# Side-chain mutations in a nanobody against a DUF3658 domain-containing protein

Target, a DUF3658 domain-containing protein: MTGTGPSDVELSAIDAFITAAVDTQWQKVALLIARALTDEQLNLADVQDATDHIAQRIACLVRSGRLEAAGDVSDWRHSEVRLAAHSPHAR

Starting nanobody (VHH): DVQLVESGGGLVQAGGSLRLSCAASGFTPSDYGMYWGRQAPGKGREWVSDIDWDDRDIYYASSVKGRFTISRDNAKNTLYLQMNNLKPEDTALYYCVKLFMRSSRVLRIVWGQGTQVTVSS

Structure prediction before any mutation:
Amino acid sequence: MTGTGPSDVELSAIDAFITAAVDTQWQKVALLIARALTDEQLNLADVQDATDHIAQRIACLVRSGRLEAAGDVSDWRHSEVRLAAHSPHAR
Amino acid sequence: DVQLVESGGGLVQAGGSLRLSCAASGFTPSDYGMYWGRQAPGKGREWVSDIDWDDRDIYYASSVKGRFTISRDNAKNTLYLQMNNLKPEDTALYYCVKLFMRSSRVLRIVWGQGTQVTVSS
Repeated sequence: MTGTGPSDVELSAIDAFITAAVDTQWQKVALLIARALTDEQLNLADVQDATDHIAQRIACLVRSGRLEAAGDVSDWRHSEVRLAAHSPHAR
Repeated sequence: DVQLVESGGGLVQAGGSLRLSCAASGFTPSDYGMYWGRQAPGKGREWVSDIDWDDRDIYYASSVKGRFTISRDNAKNTLYLQMNNLKPEDTALYYCVKLFMRSSRVLRIVWGQGTQVTVSS
């Protein structure tokens, strides 16, 4: 039981995990959170409120346009995300 | 010690139907949701449908809505996916997932091995 929130390094690692785990197919937010919580390399078992922090990172990635959302991502049992279909080739 | 075993996959002609089953063993009384996903060759995992026993909501991906029906039989601890009007693009490994919550802060994932569905035209 750590009693502390995630470091900037852990937040960056969570973001990297999320972006690597998604593609253009819809993924359930609850499932992404569960995958992150059980990922051995992320090792979030000792991070207080890890579920909430992962959910916040997903929401941040949606707000920044990196992810596209269906439903309200704060309702993680009833929302989905996918990699945003932005065109990096606007030529 | 929970296991999920899918069955009911196979080869079917376009327009046909299949019923997938996901039998759970090693029961736990935790709060959970059950999901169907699929993975087509060379593609990532795609959420298909889920059922949440807490508020009894049922959801479908837009690509399957109106053709697929999720249901469950609590007496048999079995989740079903009835797939009608199958299309070649439904070809995939179909798998079930059980998400467990305990005190709302702890999640555990149990994955099935998957059952192959191949739809030929």

The site combines a hydrophobic helical face, including target Ala30, Leu31, Ile33, Ala34 and Leu37, with loops that carry target Asp49 and Trp76. The starting binder engages it through CDR3, its third binding loop. Binder Leu99, Leu107 and Ile109 cover the helix, Met101 rests against target Trp76, and binder Arg105 forms a salt bridge with target Asp49.

Numbering is sequential along each chain rather than by an antibody scheme, and all mutations are in the binder. All structures and binding outcomes are computational estimates, and none has been measured.

## Step 1: M101L

M101L in CDR3 is predicted to weaken binding. Binder Met101 lies against target Trp76, whereas the leucine variant cannot be placed with confidence. A shorter, branched side chain may fit the indole ring less well in this starting arrangement. The starting design remains the running best.

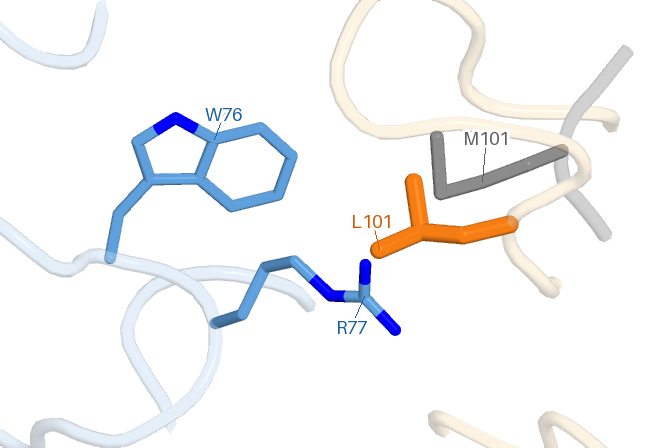
M101L beside target Trp76 and Arg77, with the old side chain in gray, the new one in orange and target residues in blue. Each close-up shows one of several predicted models, with close polar atoms joined by dashes; the text goes by what most predictions agree on, which may be fewer bonds.

## Step 2: I109N

With I109N in CDR3, predicted affinity is lower. Binder Ile109 touches target Ala34, and the variant has no reliable binding mode. A polar amide probably suits this surface poorly, since an alanine methyl group offers it no hydrogen bond. The mutation is dropped.

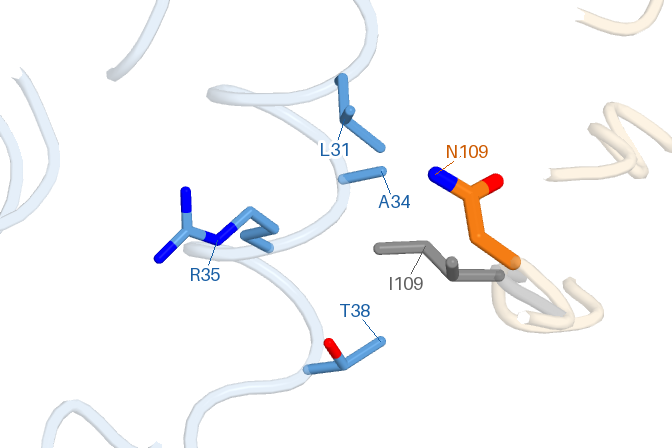
I109N overlaid on the earlier design's pose, near target Leu31, Ala34, Arg35 and Thr38.

## Step 3: M101L and L107M

Computed binding goes down when M101L is paired with L107M. In the running best, binder Leu107 covers target Ile33, Ala34 and Leu37, while binder Met101 meets target Trp76. The variant's placement is uncertain, and because M101L is already unfavorable alone, the effect of L107M is unclear. Neither is kept.

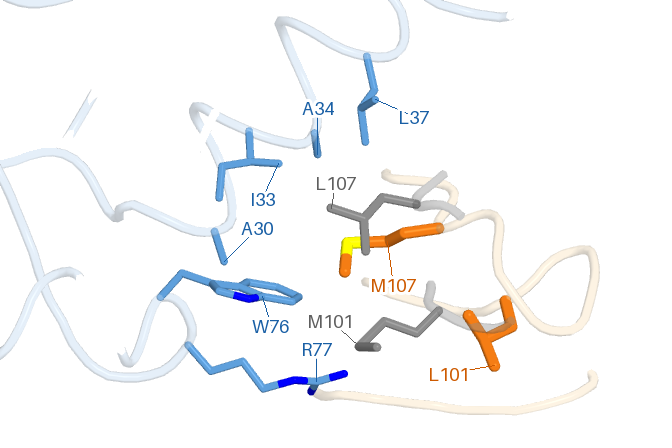
L107M and M101L overlaid on the earlier design's pose, near target Ile33, Ala34, Leu37 and Trp76.

## Step 4: V97W and L99M

V97W and L99M, both in CDR3, are together predicted to strengthen binding. Binder Val97 has no stable contact, but the much larger tryptophan reaches target Ala30, Leu31 and Ala34, the patch previously covered by binder Leu99. Methionine at 99 keeps target Ala30 and Ala34 and extends to Ile33 and Trp76.

The pose shifts, bringing binder Tyr35 onto target Ala30 and binder Val106 onto target Leu37 and Thr51, while binder Leu107 leaves target Ala34. Fuller coverage of the hydrophobic face plausibly explains the gain, though neither mutation can be credited alone. This variant becomes the running best.

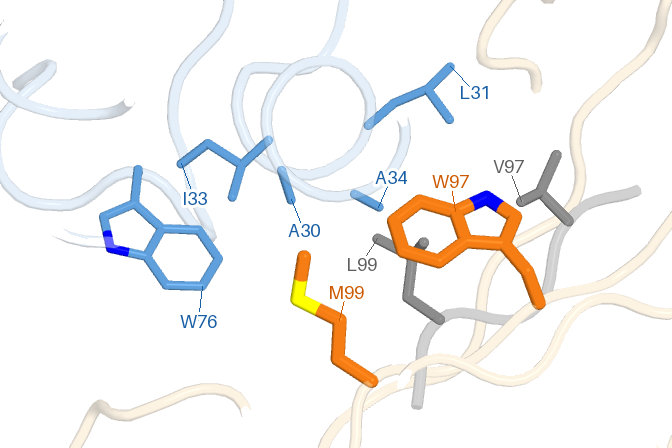
V97W and L99M against target Ala30, Leu31, Ile33, Ala34 and Trp76.

## Step 5: M99V, V106I and I109F

The CDR3 combination M99V, V106I and I109F is predicted to be severely damaging. Beforehand, binder Met99 spans the helix and target Trp76, binder Val106 meets target Leu37, Thr51 and Trp76, and binder Ile109 meets target Ala34, Leu37 and Thr38. No dependable pose emerges afterwards. Shortening one side chain while enlarging the others may spoil the fit even though all stay hydrophobic. The set is discarded.

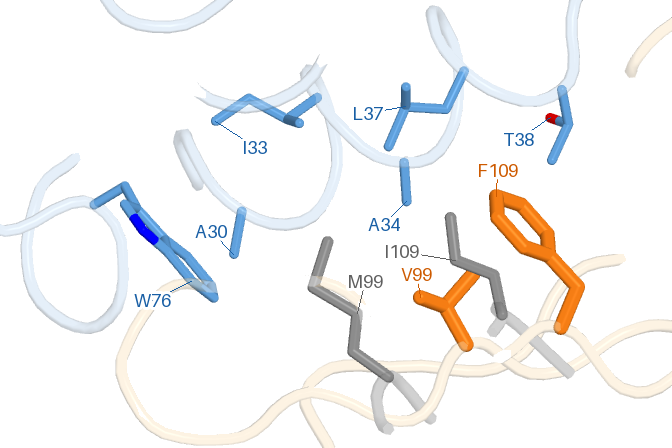
I109F and M99V with target Ala30, Ile33, Ala34, Leu37, Thr38 and Trp76.

## Step 6: M99V

M99V alone lowers predicted affinity sharply. The complex again cannot be modelled confidently, so this mutation is disruptive without its earlier partners. Short, β-branched valine probably cannot stretch from the helix to target Trp76 as methionine does. Binder Met99 stays.

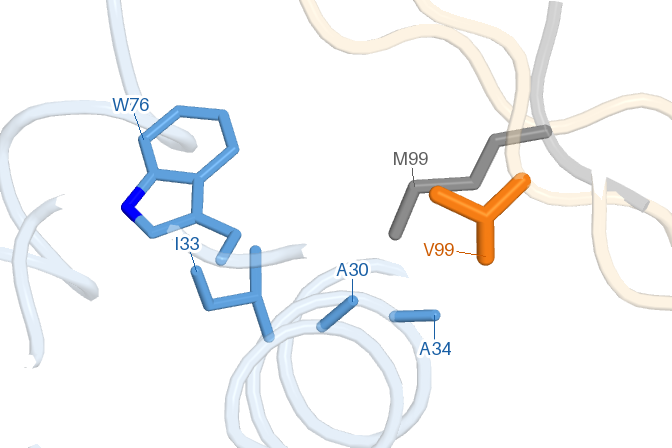
M99V with target Ala30, Ile33, Ala34 and Trp76.

## Step 7: D52Y, Y59W and M101Y

D52Y and Y59W in CDR2, with M101Y in CDR3, are predicted to weaken binding greatly. In the running best, target His78 makes a hydrogen bond with binder Asp52 and lies against binder Tyr59, while binder Met101 touches target Trp76. The variant has no trustworthy placement. Bulkier aromatic groups may crowd this target loop, but their separate effects are unknown, and none is retained.

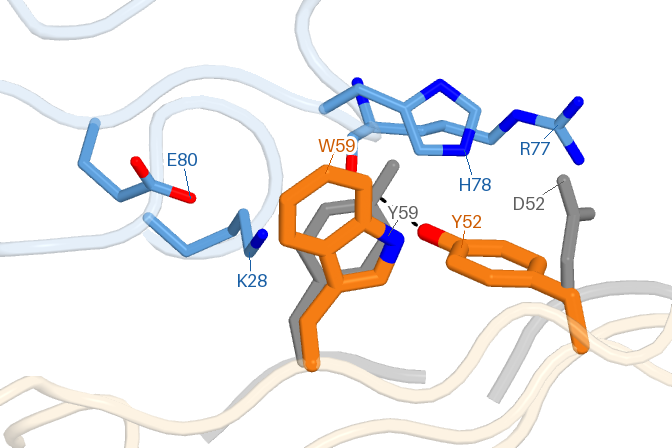
D52Y and Y59W near target Lys28, Arg77, His78 and Glu80.

## Step 8: I109V

Computed binding goes up with I109V. Valine is one carbon smaller than isoleucine yet still touches target Ala34, Leu37 and Thr38. New hydrogen bonds link binder Val106 to target Thr51, through the backbone, and binder Trp111 to target Thr38.

Binder Trp47 loses target Glu80, binder Trp97 loses target Ala30, and binder Asp52 loses its hydrogen bond to target His78. The smaller side chain may let CDR3 settle better against the helix, outweighing these losses. I109V joins the running best.

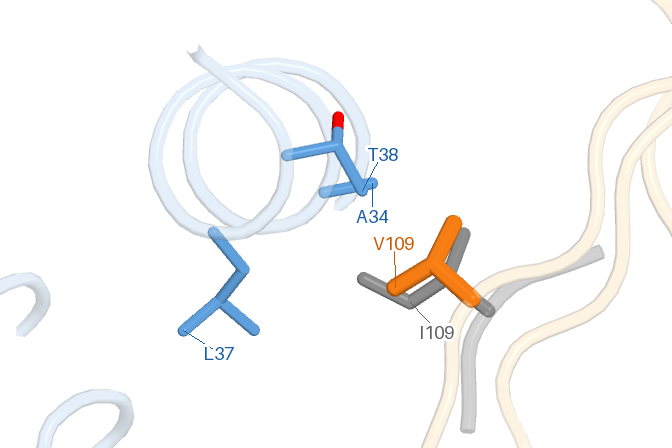
I109V against target Ala34, Leu37 and Thr38.

## Step 9: Y32L and W97V

Predicted affinity is far lower with Y32L in CDR1 and the reversion W97V. Binder Tyr32 lies along target Arg77, whereas leucine finds no lasting partner. Valine at binder position 97 retains target Leu31 but no longer reaches Ala34. New contacts from binder Glu46 to target Gln25 and binder Trp47 to target Glu80 evidently do not compensate. Lost aromatic surface is a likely cause, and both mutations are dropped.

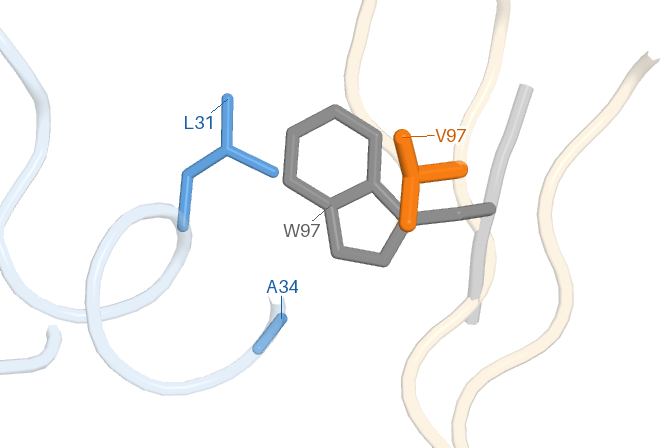
W97V beside target Leu31 and Ala34.

## Step 10: D50E, D52S and Y59P

D50E, D52S and Y59P in CDR2 send computed binding steeply down. The salt bridge from binder Asp50 to target Lys28 dwindles to a glancing contact with glutamate, despite the conserved charge. Binder Ser52 and Pro59 do not engage target His78, which the aspartate grazed and the tyrosine rested against. Binder Tyr35 also leaves target Ala30. Altered side-chain reach or backbone strain from proline could be responsible. The running best is unchanged.

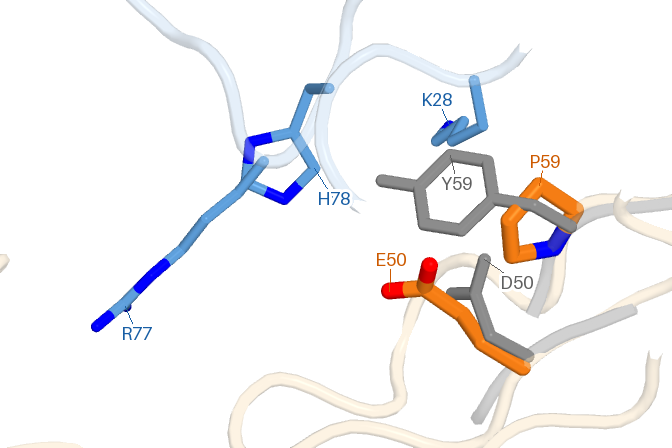
D50E and Y59P near target Lys28, Arg77 and His78.

## Step 11: S30E, I58K and M101L

S30E in CDR1, I58K in CDR2 and M101L in CDR3 are jointly predicted to be advantageous. Binder positions 30 and 58 have no persistent contact before or after, and Leu101 gives up methionine's contacts with target Trp76 and Arg77. Elsewhere, binder Tyr32 gains target Trp76, and binder Arg105 gains target Gln48 and a backbone-to-backbone hydrogen bond with target Asp49. Binder Val106 releases target Leu37 and Thr51.

The mutated residues' own contacts do not explain the gain. M101L is unfavorable in step 1, so either its effect depends on context or its partners offset it. All three mutations enter the running best.

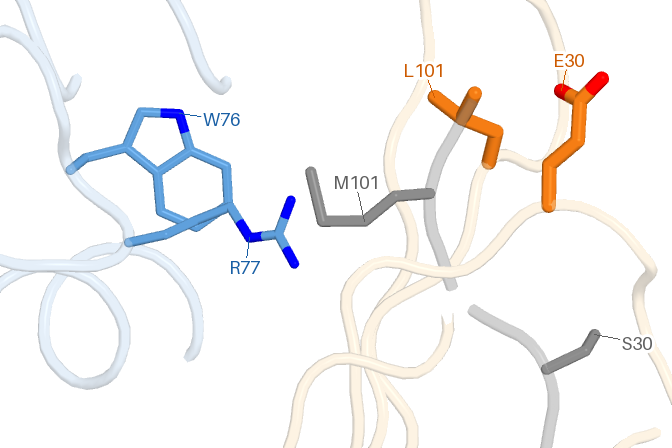
M101L and S30E, shown with target Trp76 and Arg77.

## Step 12: D57F and R105G

D57F in CDR2 with R105G in CDR3 is predicted to be highly damaging. Binder Arg105 forms a hydrogen bond with target Gln48, plus a salt bridge and a backbone hydrogen bond with target Asp49. Glycine keeps none of these. Binder Val106 also loses target Asp46, and binder Leu107 loses target Leu37. Binder position 57 has no stable contact in either form, so losing the arginine is the likelier cause. Neither mutation is kept.

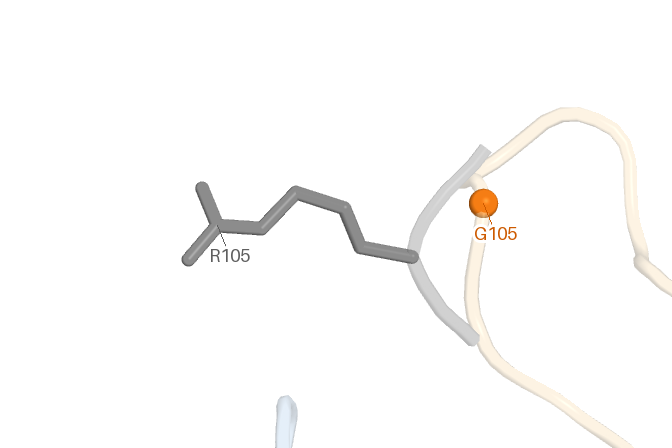
R105G with the old binder overlaid on the new pose, where no target residue is near enough to be drawn.

## Step 13: Y32L and D57F

Y32L combined with D57F is predicted to weaken binding. The ring of binder Tyr32 lies against target Trp76 and Arg77, whereas leucine makes only a backbone hydrogen bond to that arginine. Binder Phe57 again finds no partner. Lost ring contact may contribute, although this step does not isolate it. The pair is set aside.

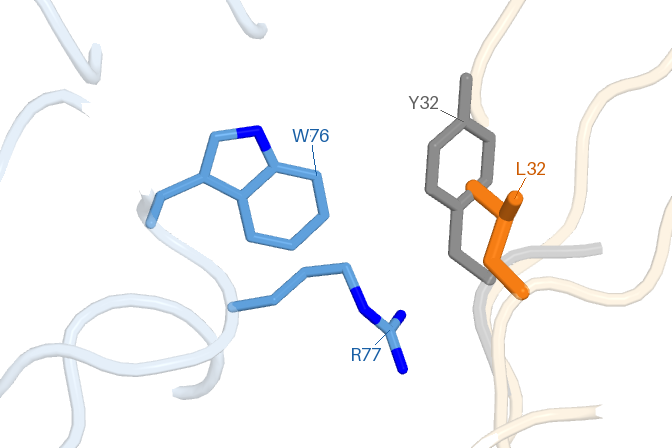
Y32L beside target Trp76 and Arg77.

## Step 14: L107M

L107M alone gives lower predicted affinity. Binder Leu107 sits among target Leu37, Thr51 and Trp76, and methionine fails to hold these contacts here. Binder Tyr32 also loses target Trp76, binder Asp52 loses a salt bridge to target Arg77, and binder Arg105 no longer rests against target Gln48. The more flexible side chain may seat less securely in this background. Leucine is retained.

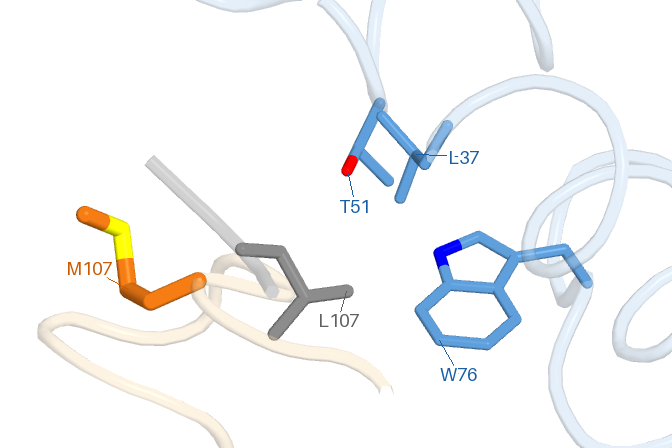
L107M with target Leu37, Thr51 and Trp76.

## Step 15: Y32L and L107M

Y32L and L107M together are predicted to be tolerated, leaving binding about the same. Binder Met107 now keeps leucine's contacts with target Leu37, Thr51 and Trp76, while binder Leu32 trades the ring contacts for a backbone hydrogen bond to target Arg77. The contrast with step 14 suggests that the positions are coupled, perhaps through their shared neighbor, target Trp76. The running best stays as it is.

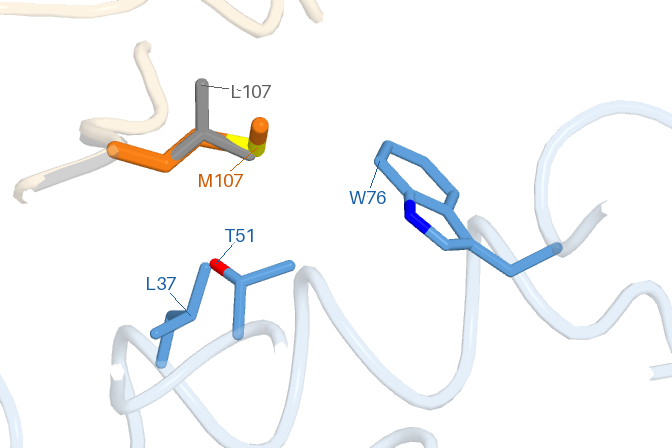
L107M among target Leu37, Thr51 and Trp76.

## Step 16: W53Y, D57F and R105G

Computed binding falls with W53Y, D57F and R105G. Binder positions 53 and 57 in CDR2 make no consistent contact before or after, while glycine at 105 again abandons target Gln48 and Asp49. Binder Arg45 gains a contact with target Arg35, although their charges are alike. The contacts do not clearly explain why the loss is smaller than in step 12. The variant is not carried forward.

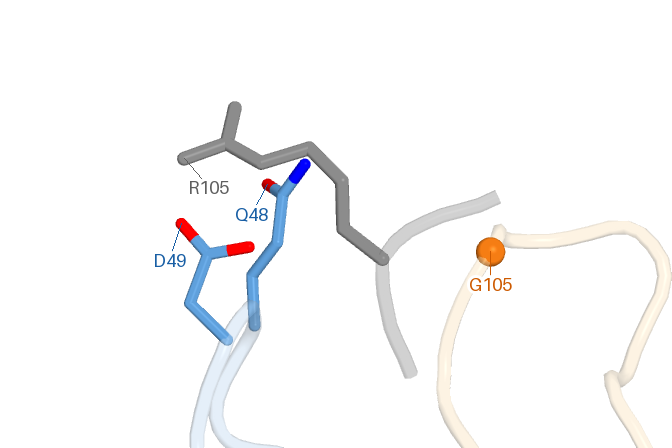
R105G near target Gln48 and Asp49.

## Final design

The overall best is the design from step 11, which carries S30E, I58K, V97W, L99M, M101L and I109V. Its predicted binding is far stronger than that of the starting design, and its interface is modelled with confidence.

Final sequence: DVQLVESGGGLVQAGGSLRLSCAASGFTPEDYGMYWGRQAPGKGREWVSDIDWDDRDKYYASSVKGRFTISRDNAKNTLYLQMNNLKPEDTALYYCWKMFLRSSRVLRVVWGQGTQVTVSS

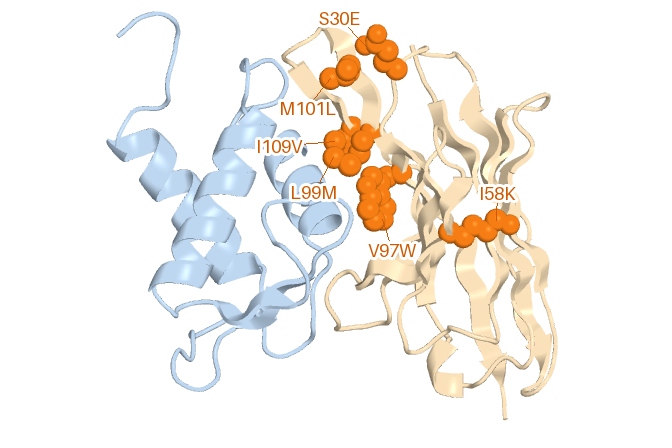
The whole final complex, with the target in pale blue, the binder in pale orange and side chains that differ from the start as orange spheres.

## What the predictions favor against this target

The predictions favor a closely fitted hydrophobic CDR3 across the target helix and Trp76. In the binder, this means a large aromatic at 97 paired with a long, flexible methionine at 99, leucine at 107, and compact valine at 109. Methionine at 107 is tolerated only alongside Y32L among the variants tried.

Around this core, the modelled interface uses complementary charges. Binder Arg105 pairs with target Asp49, binder Arg102 and Arg108 with target Asp46, and binder Asp50 and Asp52 with target Lys28 and Arg77, respectively. The rings of binder Tyr32 and Tyr59 cover the target loop from Trp76 to His78, and binder Trp111 adds helix contact and a hydrogen bond to target Thr38. These roles are inferred from contacts and combined mutations, so they are less certain.

The predictions argue against valine at binder position 99 and a polar amide at 109. They also disfavor the combinations that remove binder Trp97 or Arg105, or that replace the acidic and tyrosine contacts of CDR2 with bulkier aromatics or with serine and proline.